Side-chain choices in an antibody against a bacterial helix-turn-helix protein

A largely helical protein surface poses a mixed chemical problem: hydrophobic side chains lie among charged and polar groups, and a binder must cover the former while compensating the latter for any water it displaces. Here the surface belonged to a bacterial HTH cro/C1-type domain-containing protein, and the binder was an antibody Fv. All structures were modeled rather than measured, so every effect on binding is a prediction.

Target sequence: MQIGKVVAIRIEQLCRQHGMTLNKLGTVSGVTQSTLYNIVSGASKNPTVSTVKKICDGLDISIVEFFDDDLFQNLEQEIE

Starting antibody: VH: QITLKESGPTLVKPTQTLTLTCTVSGFSLSDYFVHWIRQPPGKALEWLGVILFFGYEGYNAAFMSRLTITKDNSKNQVVLTMNNMDPVDTATYYCARMLDGTPNIAYWGQGTLVTVSS VL: DIQMTQSPSSLSASVGDRVTITCKASQDIDDNLAWYQQKPGKAPKLLIYDASIRQTGVPDRFSGSGYGTDFTFTISSLQPEDIATYFCQQLGIDSSTFGQGTKLEIK

Co-folded model of the target and the binder:
């Protein structure tokens, strides 16, 4: 599975676990509604590390905790 | 090819629950979002909601107290449930899919007219 | 809650005319706006997305522009087959809002 999609799924999981809407996440993270929507819809294939960190700040979790999930175990290679 | 098809009852009595099924083909529900939109006769389109990859549900605030969207990826089905139907809910109901690489909606079902009357 | 105000509600024009329809968002939506054409008895057809990008197969006479809150849809030279209702749509995470529509008729 490609990393952009896995990041989108992880954001959905964490929102559900924290009882937080995606709209609220955008507000507390300082990430625009369009940016967050593009990530979770799969339109943004490669979200930046900075954007992921802002999302982590909004969820009050570490970036390590964000990536600590089995979703990241079987990523497709990025090298062509 | 890419198709979406709405199915369910075309006549519902007031206070009853509407259940519509969107059956998709030509793509995976694990890769694309499906939206529900309705249009009362002669009126504007109304966005009802969306279901995301992992089952996160977004709803129009005006309908969220009586609206549920679910999906079954293995059956290629997205299901709309709307409680306490009223004659004002008479509309053509569409399910629709986004474009590749953008959240914009481009692939629409043919729609199904649901009439709410005694 | 984002509201979309579309103007005019109806419009009558002659073949060959330049037609302009506007949408105003109640808050900044960047370029996350789409334009649709809907003919009677049919599902909407996407014409323009991201405010200005023409969907594949859409004639060059259709165009869109705008950013932020003010958006414009233009038909450069109206054709008989362009009789339809036109809608704008903003896409948000917790809501998506359509404009009320512009009914376009040929004189």
């Amino acid at each position: 599975m490609q990393i952009g999609k896995v990041v989108a799924i992880r954001i959905e999981q964490l929102c559900r676990q924290h009882g937080m809407t995606l709209n609220k996440l955008g507000t507390v993270s300082g990430v625009t509604q369009s940016t967050l929507y593009n990530i979770v819809s799969g339109a943004s294939k490669n979200p930046t590390v900075s954007t992921v960190k802002k999302i982590c700040d909004g969820l009050d979790i570490s970036i390590v905790e964000f990536f600590d999930d089995d979703l990241f175990q079987n990523l497709e290679q990025e090298i062509e | 090819q890419i198709t979406l098809k709405e199915s369910g009852p075309t006549l519902v009595k007031p206070t009853q629950t509407l259940t519509l099924t969107c059956t998709v083909s030509g793509f995976s529900l694990s890769d694309y979002f499906v939206h529900w939109i309705r249009q009362p006769p002669g009126k504007a389109l109304e966005w009802l909601g969306v279901i995301l990859f992992f089952g996160y549900e977004g709803y129009n605030a005006a309908f969220m107290s009586r609206l549920t969207i679910t999906k079954d990826n293995s059956k290629n089905q997205v299901v709309l449930t709307m409680n306490n139907m009223d004659p004002v809910d008479t509309a053509t109901y569409y399910c629709a899919r986004m474009l590749d690489g953008t959240p914009n909606i481009a692939y629409w079902g043919q729609g199904t007219l649901v009439t709410v009357s005694s | 809650d984002i509201q979309m105000t579309q103007s005019p509600s109806s419009l009558s024009a002659s073949v060959g005319d330049r037609v302009t329809i506007t949408c105003k968002a109640s808050q900044d939506i960047d370029d996350n706006l789409a334009w649709y054409q809907q003919k009677p008895g049919k599902a909407p057809k996407l014409l323009i997305y991201d405010a200005s990008i023409r969907q594949t197969g859409v004639p060059d006479r259709f165009s869109g522009s705008g950013y932020g809150t003010d958006f414009t849809f233009t038909i450069s030279s109206l054709q008989p087959e362009d009789i339809a209702t036109y809608f704008c749509q903003q896409l948000g995470i917790d809501s998506s809002t359509f404009g009320q529509g512009t009914k376009l008729e040929i004189k």

Antibody residues carry the prefix H: or L: for the heavy or light chain, and target residues have none. Numbering runs sequentially along each chain. Each variant was made from, and compared with, the best design up to that point, called the parent sequence.

1. L:G92->I placed a branched side chain in CDR-L3, where glycine had only grazed Y37. The predicted effect was neutral, and the mutation was not kept. The isoleucine packed against N23 and Q33, and L:D94 gained a hydrogen bond to the backbone of L22. Covering polar side chains with hydrocarbon may have offered little net benefit.

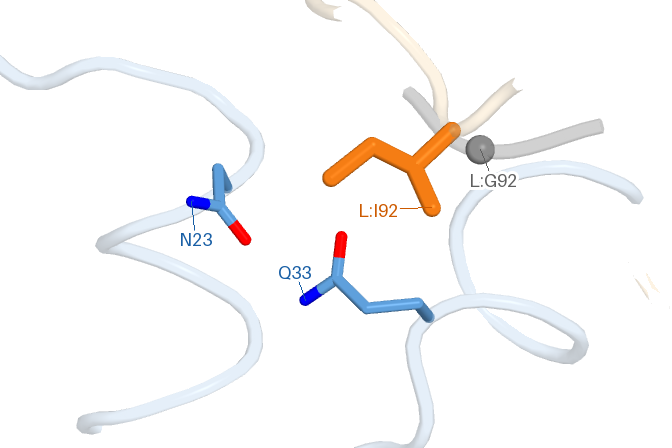
L:G92->I beside N23 and Q33, with the old side chain in gray, the new one in orange and target residues in blue. Dashes in these pictures mark polar contacts in a single prediction; a bond that most other predictions lack is treated as absent in the text.

2. H:D31->N removed the charge from a CDR-H1 aspartate that formed a salt bridge with K5. The variant performed about as well as the parent sequence in silico and was set aside. The asparagine barely reached K5, while L:D94 again gained its bond to the L22 backbone. The salt bridge was probably worth little, as is common where water competes for both charges.

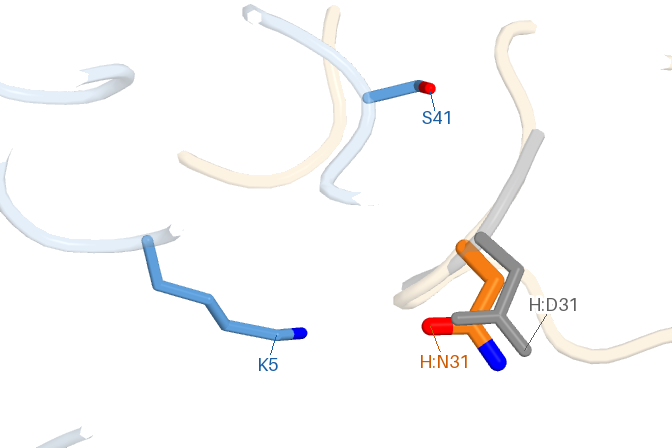
H:D31->N near K5 and S41, with the old binder laid onto the new pose.

3. H:F54->P changed a CDR-H2 residue that lay against I9, E12 and Q13 and hydrogen-bonded to E12 through its backbone. This was predicted to destabilize the complex, so phenylalanine stayed. No reliable bound arrangement emerged for the variant. Proline lacks both the broad aromatic surface and the backbone NH, and it restricts loop shape; any of these could have contributed.

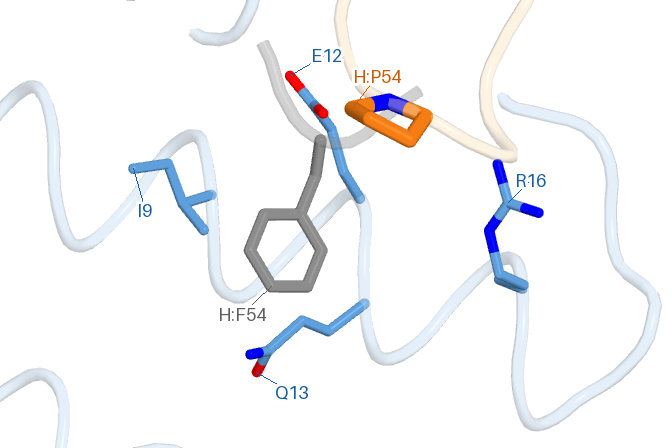
H:F54->P laid onto the earlier design's pose, with I9, E12, Q13 and R16.

4. H:Y56->K replaced a CDR-H2 tyrosine that rested on L22 and hydrogen-bonded to its backbone. The predicted effect was strongly negative, and the parent sequence stood. The variant could not be placed on the target with confidence. A flexible lysine would be a poor substitute for the ring, and its charge may have been unwelcome near R16.

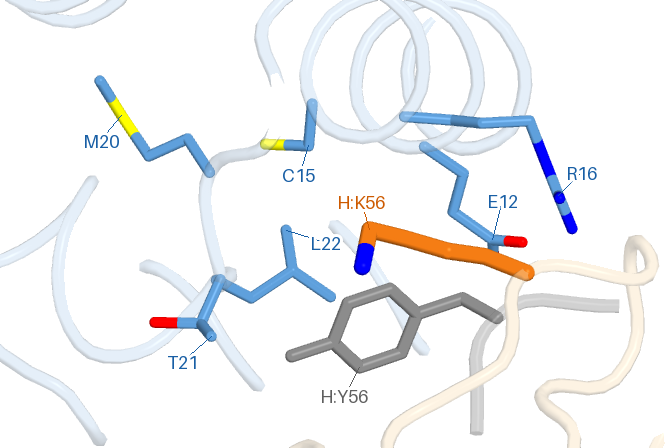
H:Y56->K among E12, C15, R16, M20, T21 and L22.

5. H:G101->A added a methyl group in CDR-H3, at a glycine in marginal contact with A43. It was expected neither to help nor to hurt, and glycine was retained. The alanine brushed Y37 and N38, and L:D94 gained the bond to the L22 backbone, but H:F53 lost its backbone hydrogen bond to E12 and H:F54 its packing against Q13. These small changes may have canceled out.

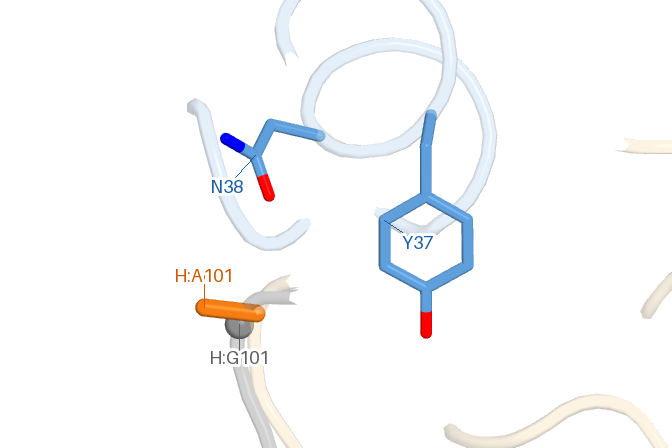
H:G101->A beside Y37 and N38, with the old binder laid onto the new pose.

6. H:M98->D exchanged a CDR-H3 methionine that packed against S41 for a short, charged side chain. The mutation was predicted to stabilize the complex, and this variant became the parent sequence. The aspartate touched Y37 and formed a hydrogen bond with it, and the antibody shifted on the target. New packing joined H:F54 to K5, H:Y56 to R16 and L:N32 to Q33, while H:S30 and H:D31 lost their polar links to K5 and H:F33 left V40. A carboxylate is a good acceptor for a tyrosine hydroxyl, which plausibly explained the gain, although the shift may also have contributed.

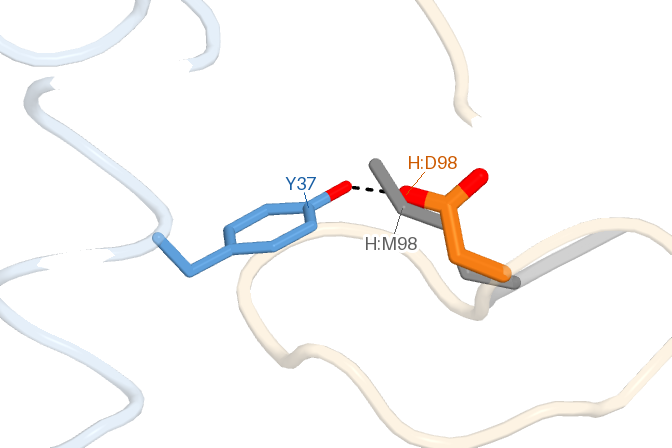
H:M98->D beside Y37, with the old binder laid onto the new pose.

7. H:Y56->I altered the CDR-H2 tyrosine, which now lay against E12, R16 and L22. The variant underperformed in silico and was dropped. Isoleucine still packed against E12 and R16 and made a backbone hydrogen bond to E12, but it no longer reached L22, which H:L52 contacted instead. Together with the lysine result, this suggested that the position needed the reach and flat shape of the tyrosine, and that hydrophobicity alone was insufficient.

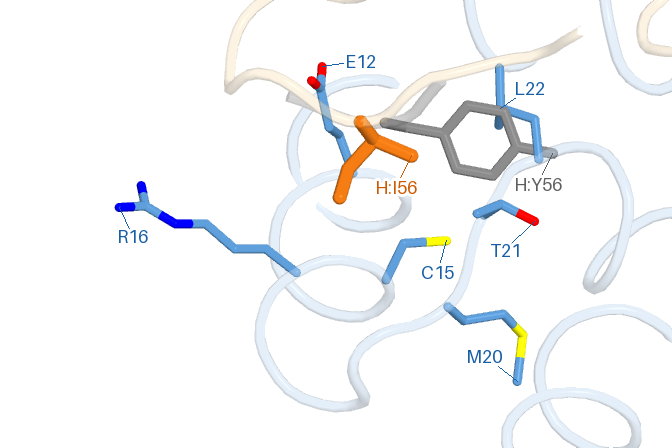
H:Y56->I near E12, R16 and L22, with the old binder laid onto the new pose.

8. L:D94->Q substituted a longer, neutral amide for a CDR-L3 aspartate that sat against T21 and L22 and hydrogen-bonded to the backbone of L22 and N23. The change was expected to hurt severely and was not adopted. Modeling gave no dependable complex. L22 and N23 begin a helix, where backbone NH groups lack their usual partners, and a short, negatively charged side chain probably capped them better than glutamine could.

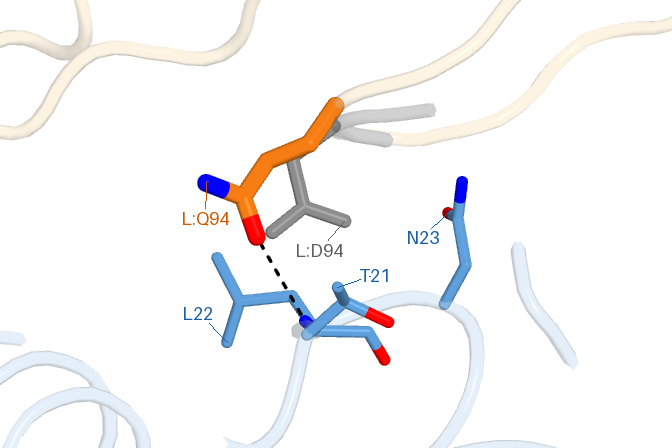
L:D94->Q with T21, L22 and N23.

9. L:D94->M put a flexible, nonpolar side chain in place of the same aspartate at the L22 and N23 backbone. This was predicted to destabilize the complex greatly, so aspartate remained. The variant's contacts could not be established. Methionine is a poor hydrogen-bond acceptor and would presumably have left those backbone groups unsatisfied.

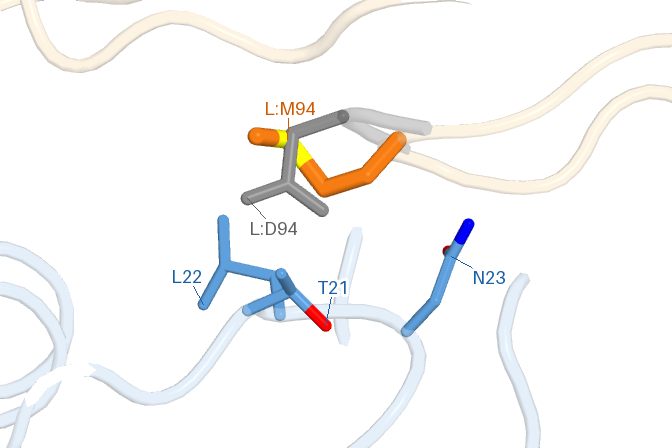
L:D94->M with T21, L22 and N23.

10. H:F53->H introduced a polar ring in CDR-H2, where phenylalanine packed against V40 and S41. Predicted binding was essentially unchanged, and the parent sequence was kept. Histidine stayed against S41 and hydrogen-bonded to its backbone, and H:T102 gained a backbone hydrogen bond to Y37. However, packing was lost between H:Y56 and R16 and between H:D98 and Y37, which may have offset the new bonds.

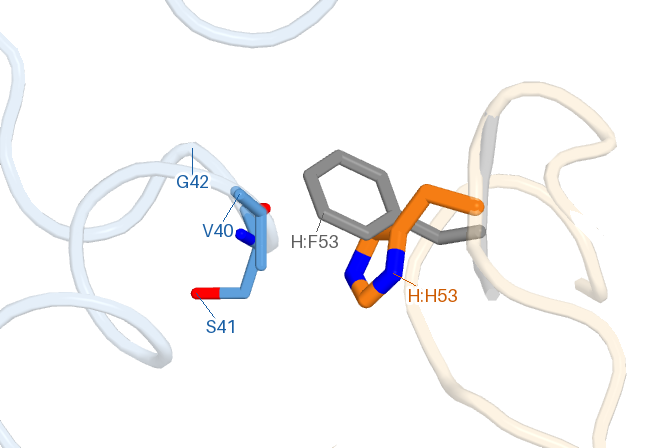
H:F53->H beside V40, S41 and G42.

11. L:D94->T offered a small hydroxyl-bearing side chain in place of the aspartate that engaged T21, L22 and N23. The variant underperformed by a wide margin in silico and was discarded. Its position on the target was uncertain. Since glutamine, methionine and threonine all fared badly, the site appeared to require the charge and geometry of aspartate, beyond simple polarity or small size.

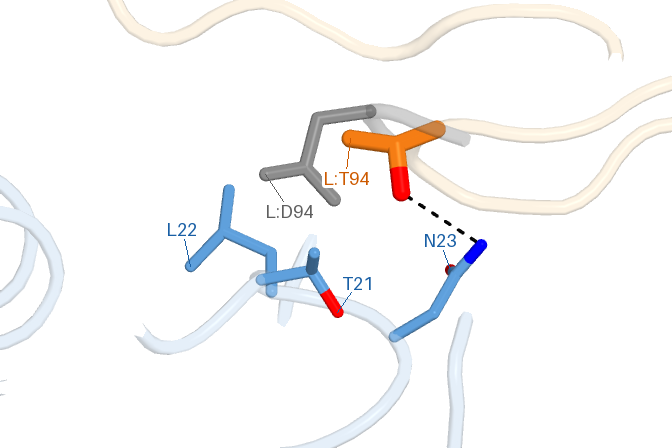
L:D94->T with T21, L22 and N23.

12. H:L99->V shortened a CDR-H3 leucine that made only glancing contact with Y37. The predicted effect was negative, and leucine was retained. Valine had no persistent contact with the target. H:D31 regained its salt bridge with K5, H:F33 returned to V40 and H:L52 met E12, while H:F54 left K5, H:Y56 left R16 and L:I93 lost a backbone hydrogen bond to Q33. This partly reversed the changes seen in variant 6, suggesting that leucine supported the shifted arrangement indirectly, perhaps through loop shape.

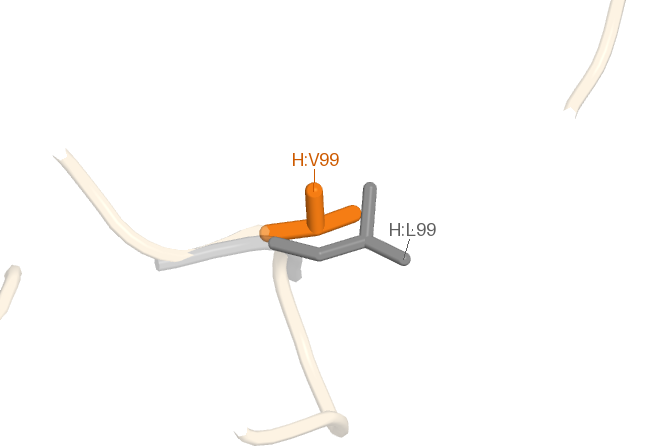
H:L99->V with the old binder laid onto the new pose and no target residue close enough to draw.

13. H:F53->N replaced the phenylalanine lying against V40 and S41 with a small amide. The predicted effect was strongly positive, and the mutation joined H:M98->D in the parent sequence. Asparagine packed against S41 and hydrogen-bonded to its backbone. H:L52 gained packing against V40, the H:T102 backbone bonded to Y37 and L:N32 bonded to Q33, although H:D98 lost its packing against Y37 and L:I93 its backbone bond to Q33. Histidine had also bonded to S41 without a net gain, so that bond alone was an incomplete explanation. The smaller amide may have made it with better geometry while letting neighboring residues settle against the target.

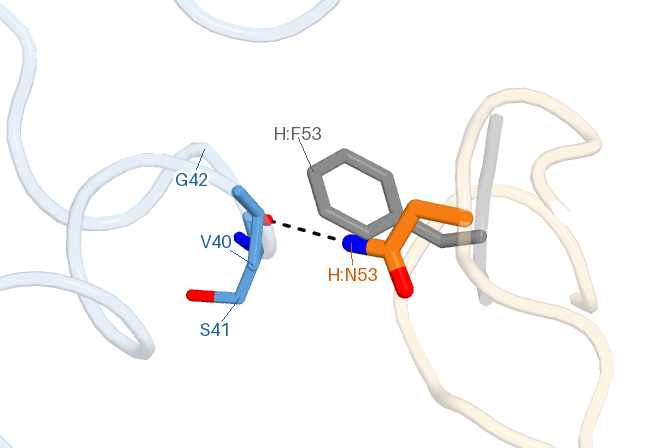
H:F53->N beside V40, S41 and G42.

14. L:I53->T made a CDR-L2 position more polar; its isoleucine had no lasting contact with the target. The variant matched the parent sequence in silico and was not carried forward. Threonine likewise stayed clear of the target, so the position probably lay too far from the interface for this change to matter.

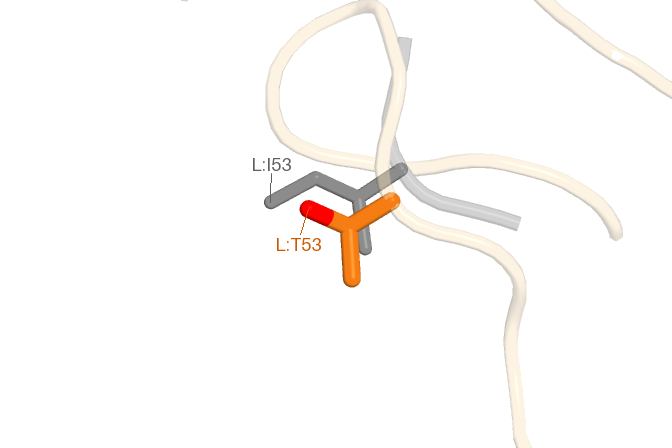
L:I53->T, with no target residue close enough to draw.

15. L:L91->V trimmed a CDR-L3 leucine whose backbone hydrogen-bonded to Q33. The mutation was expected to help and was kept. Valine preserved that bond, while L:D94 gained a hydrogen bond from its own backbone to N23 and L:S95 lost one to the same residue. The direct contacts of valine did not explain the gain; its branched side chain may have adjusted how the loop presented L:D94.

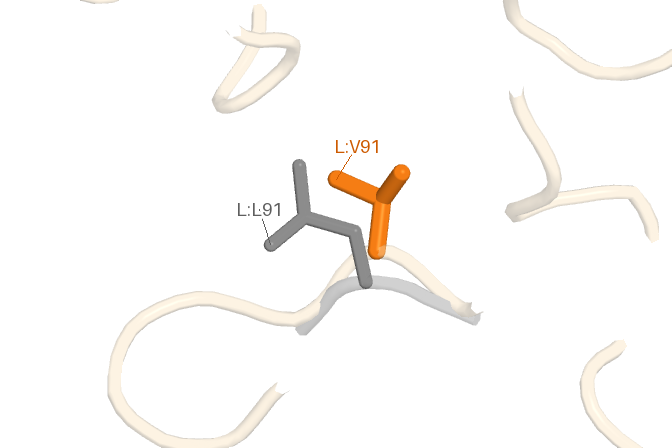
L:L91->V, with no target residue close enough to draw.

The best design overall combined H:M98->D + H:F53->N + L:L91->V. It far outperformed the starting antibody in silico, and its interface was modeled with confidence.

Final antibody: VH: QITLKESGPTLVKPTQTLTLTCTVSGFSLSDYFVHWIRQPPGKALEWLGVILNFGYEGYNAAFMSRLTITKDNSKNQVVLTMNNMDPVDTATYYCARDLDGTPNIAYWGQGTLVTVSS VL: DIQMTQSPSSLSASVGDRVTITCKASQDIDDNLAWYQQKPGKAPKLLIYDASIRQTGVPDRFSGSGYGTDFTFTISSLQPEDIATYFCQQVGIDSSTFGQGTKLEIK

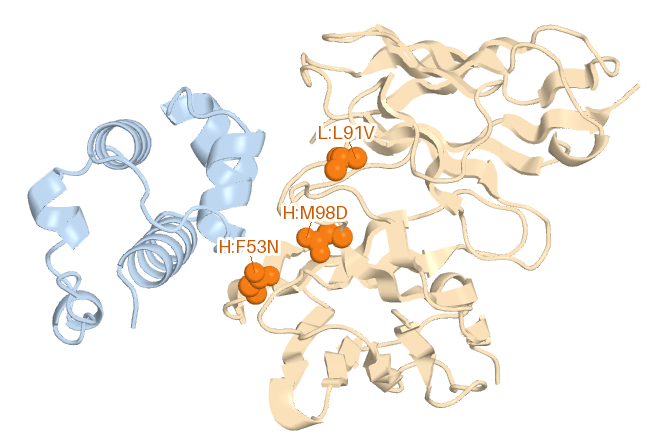
The whole final complex, with the target in pale blue, the antibody in pale orange and the side chains that differ from the start as orange spheres.

Against this target, the predictions favored short polar side chains with well-placed hydrogen-bond partners: aspartate at L:94 for the backbone of L22 and N23, asparagine at H:53 for the backbone of S41, and aspartate at H:98 for Y37. Around these they favored aromatic packing, with H:F54 against K5, A8, I9 and G42, and H:Y56 against E12 and L22. L:I93 also covered L22, Q33, L36 and Y37, although it was never varied. Valine at L:91 and leucine at H:99 were preferred, probably for their influence on loop shape.

The predictions argued most strongly against replacing L:D94 or placing lysine at H:56, and also against isoleucine at H:56, proline at H:54 and valine at H:99. Extra bulk at L:92 or H:101 brought no predicted benefit, and the salt bridge to K5 appeared dispensable.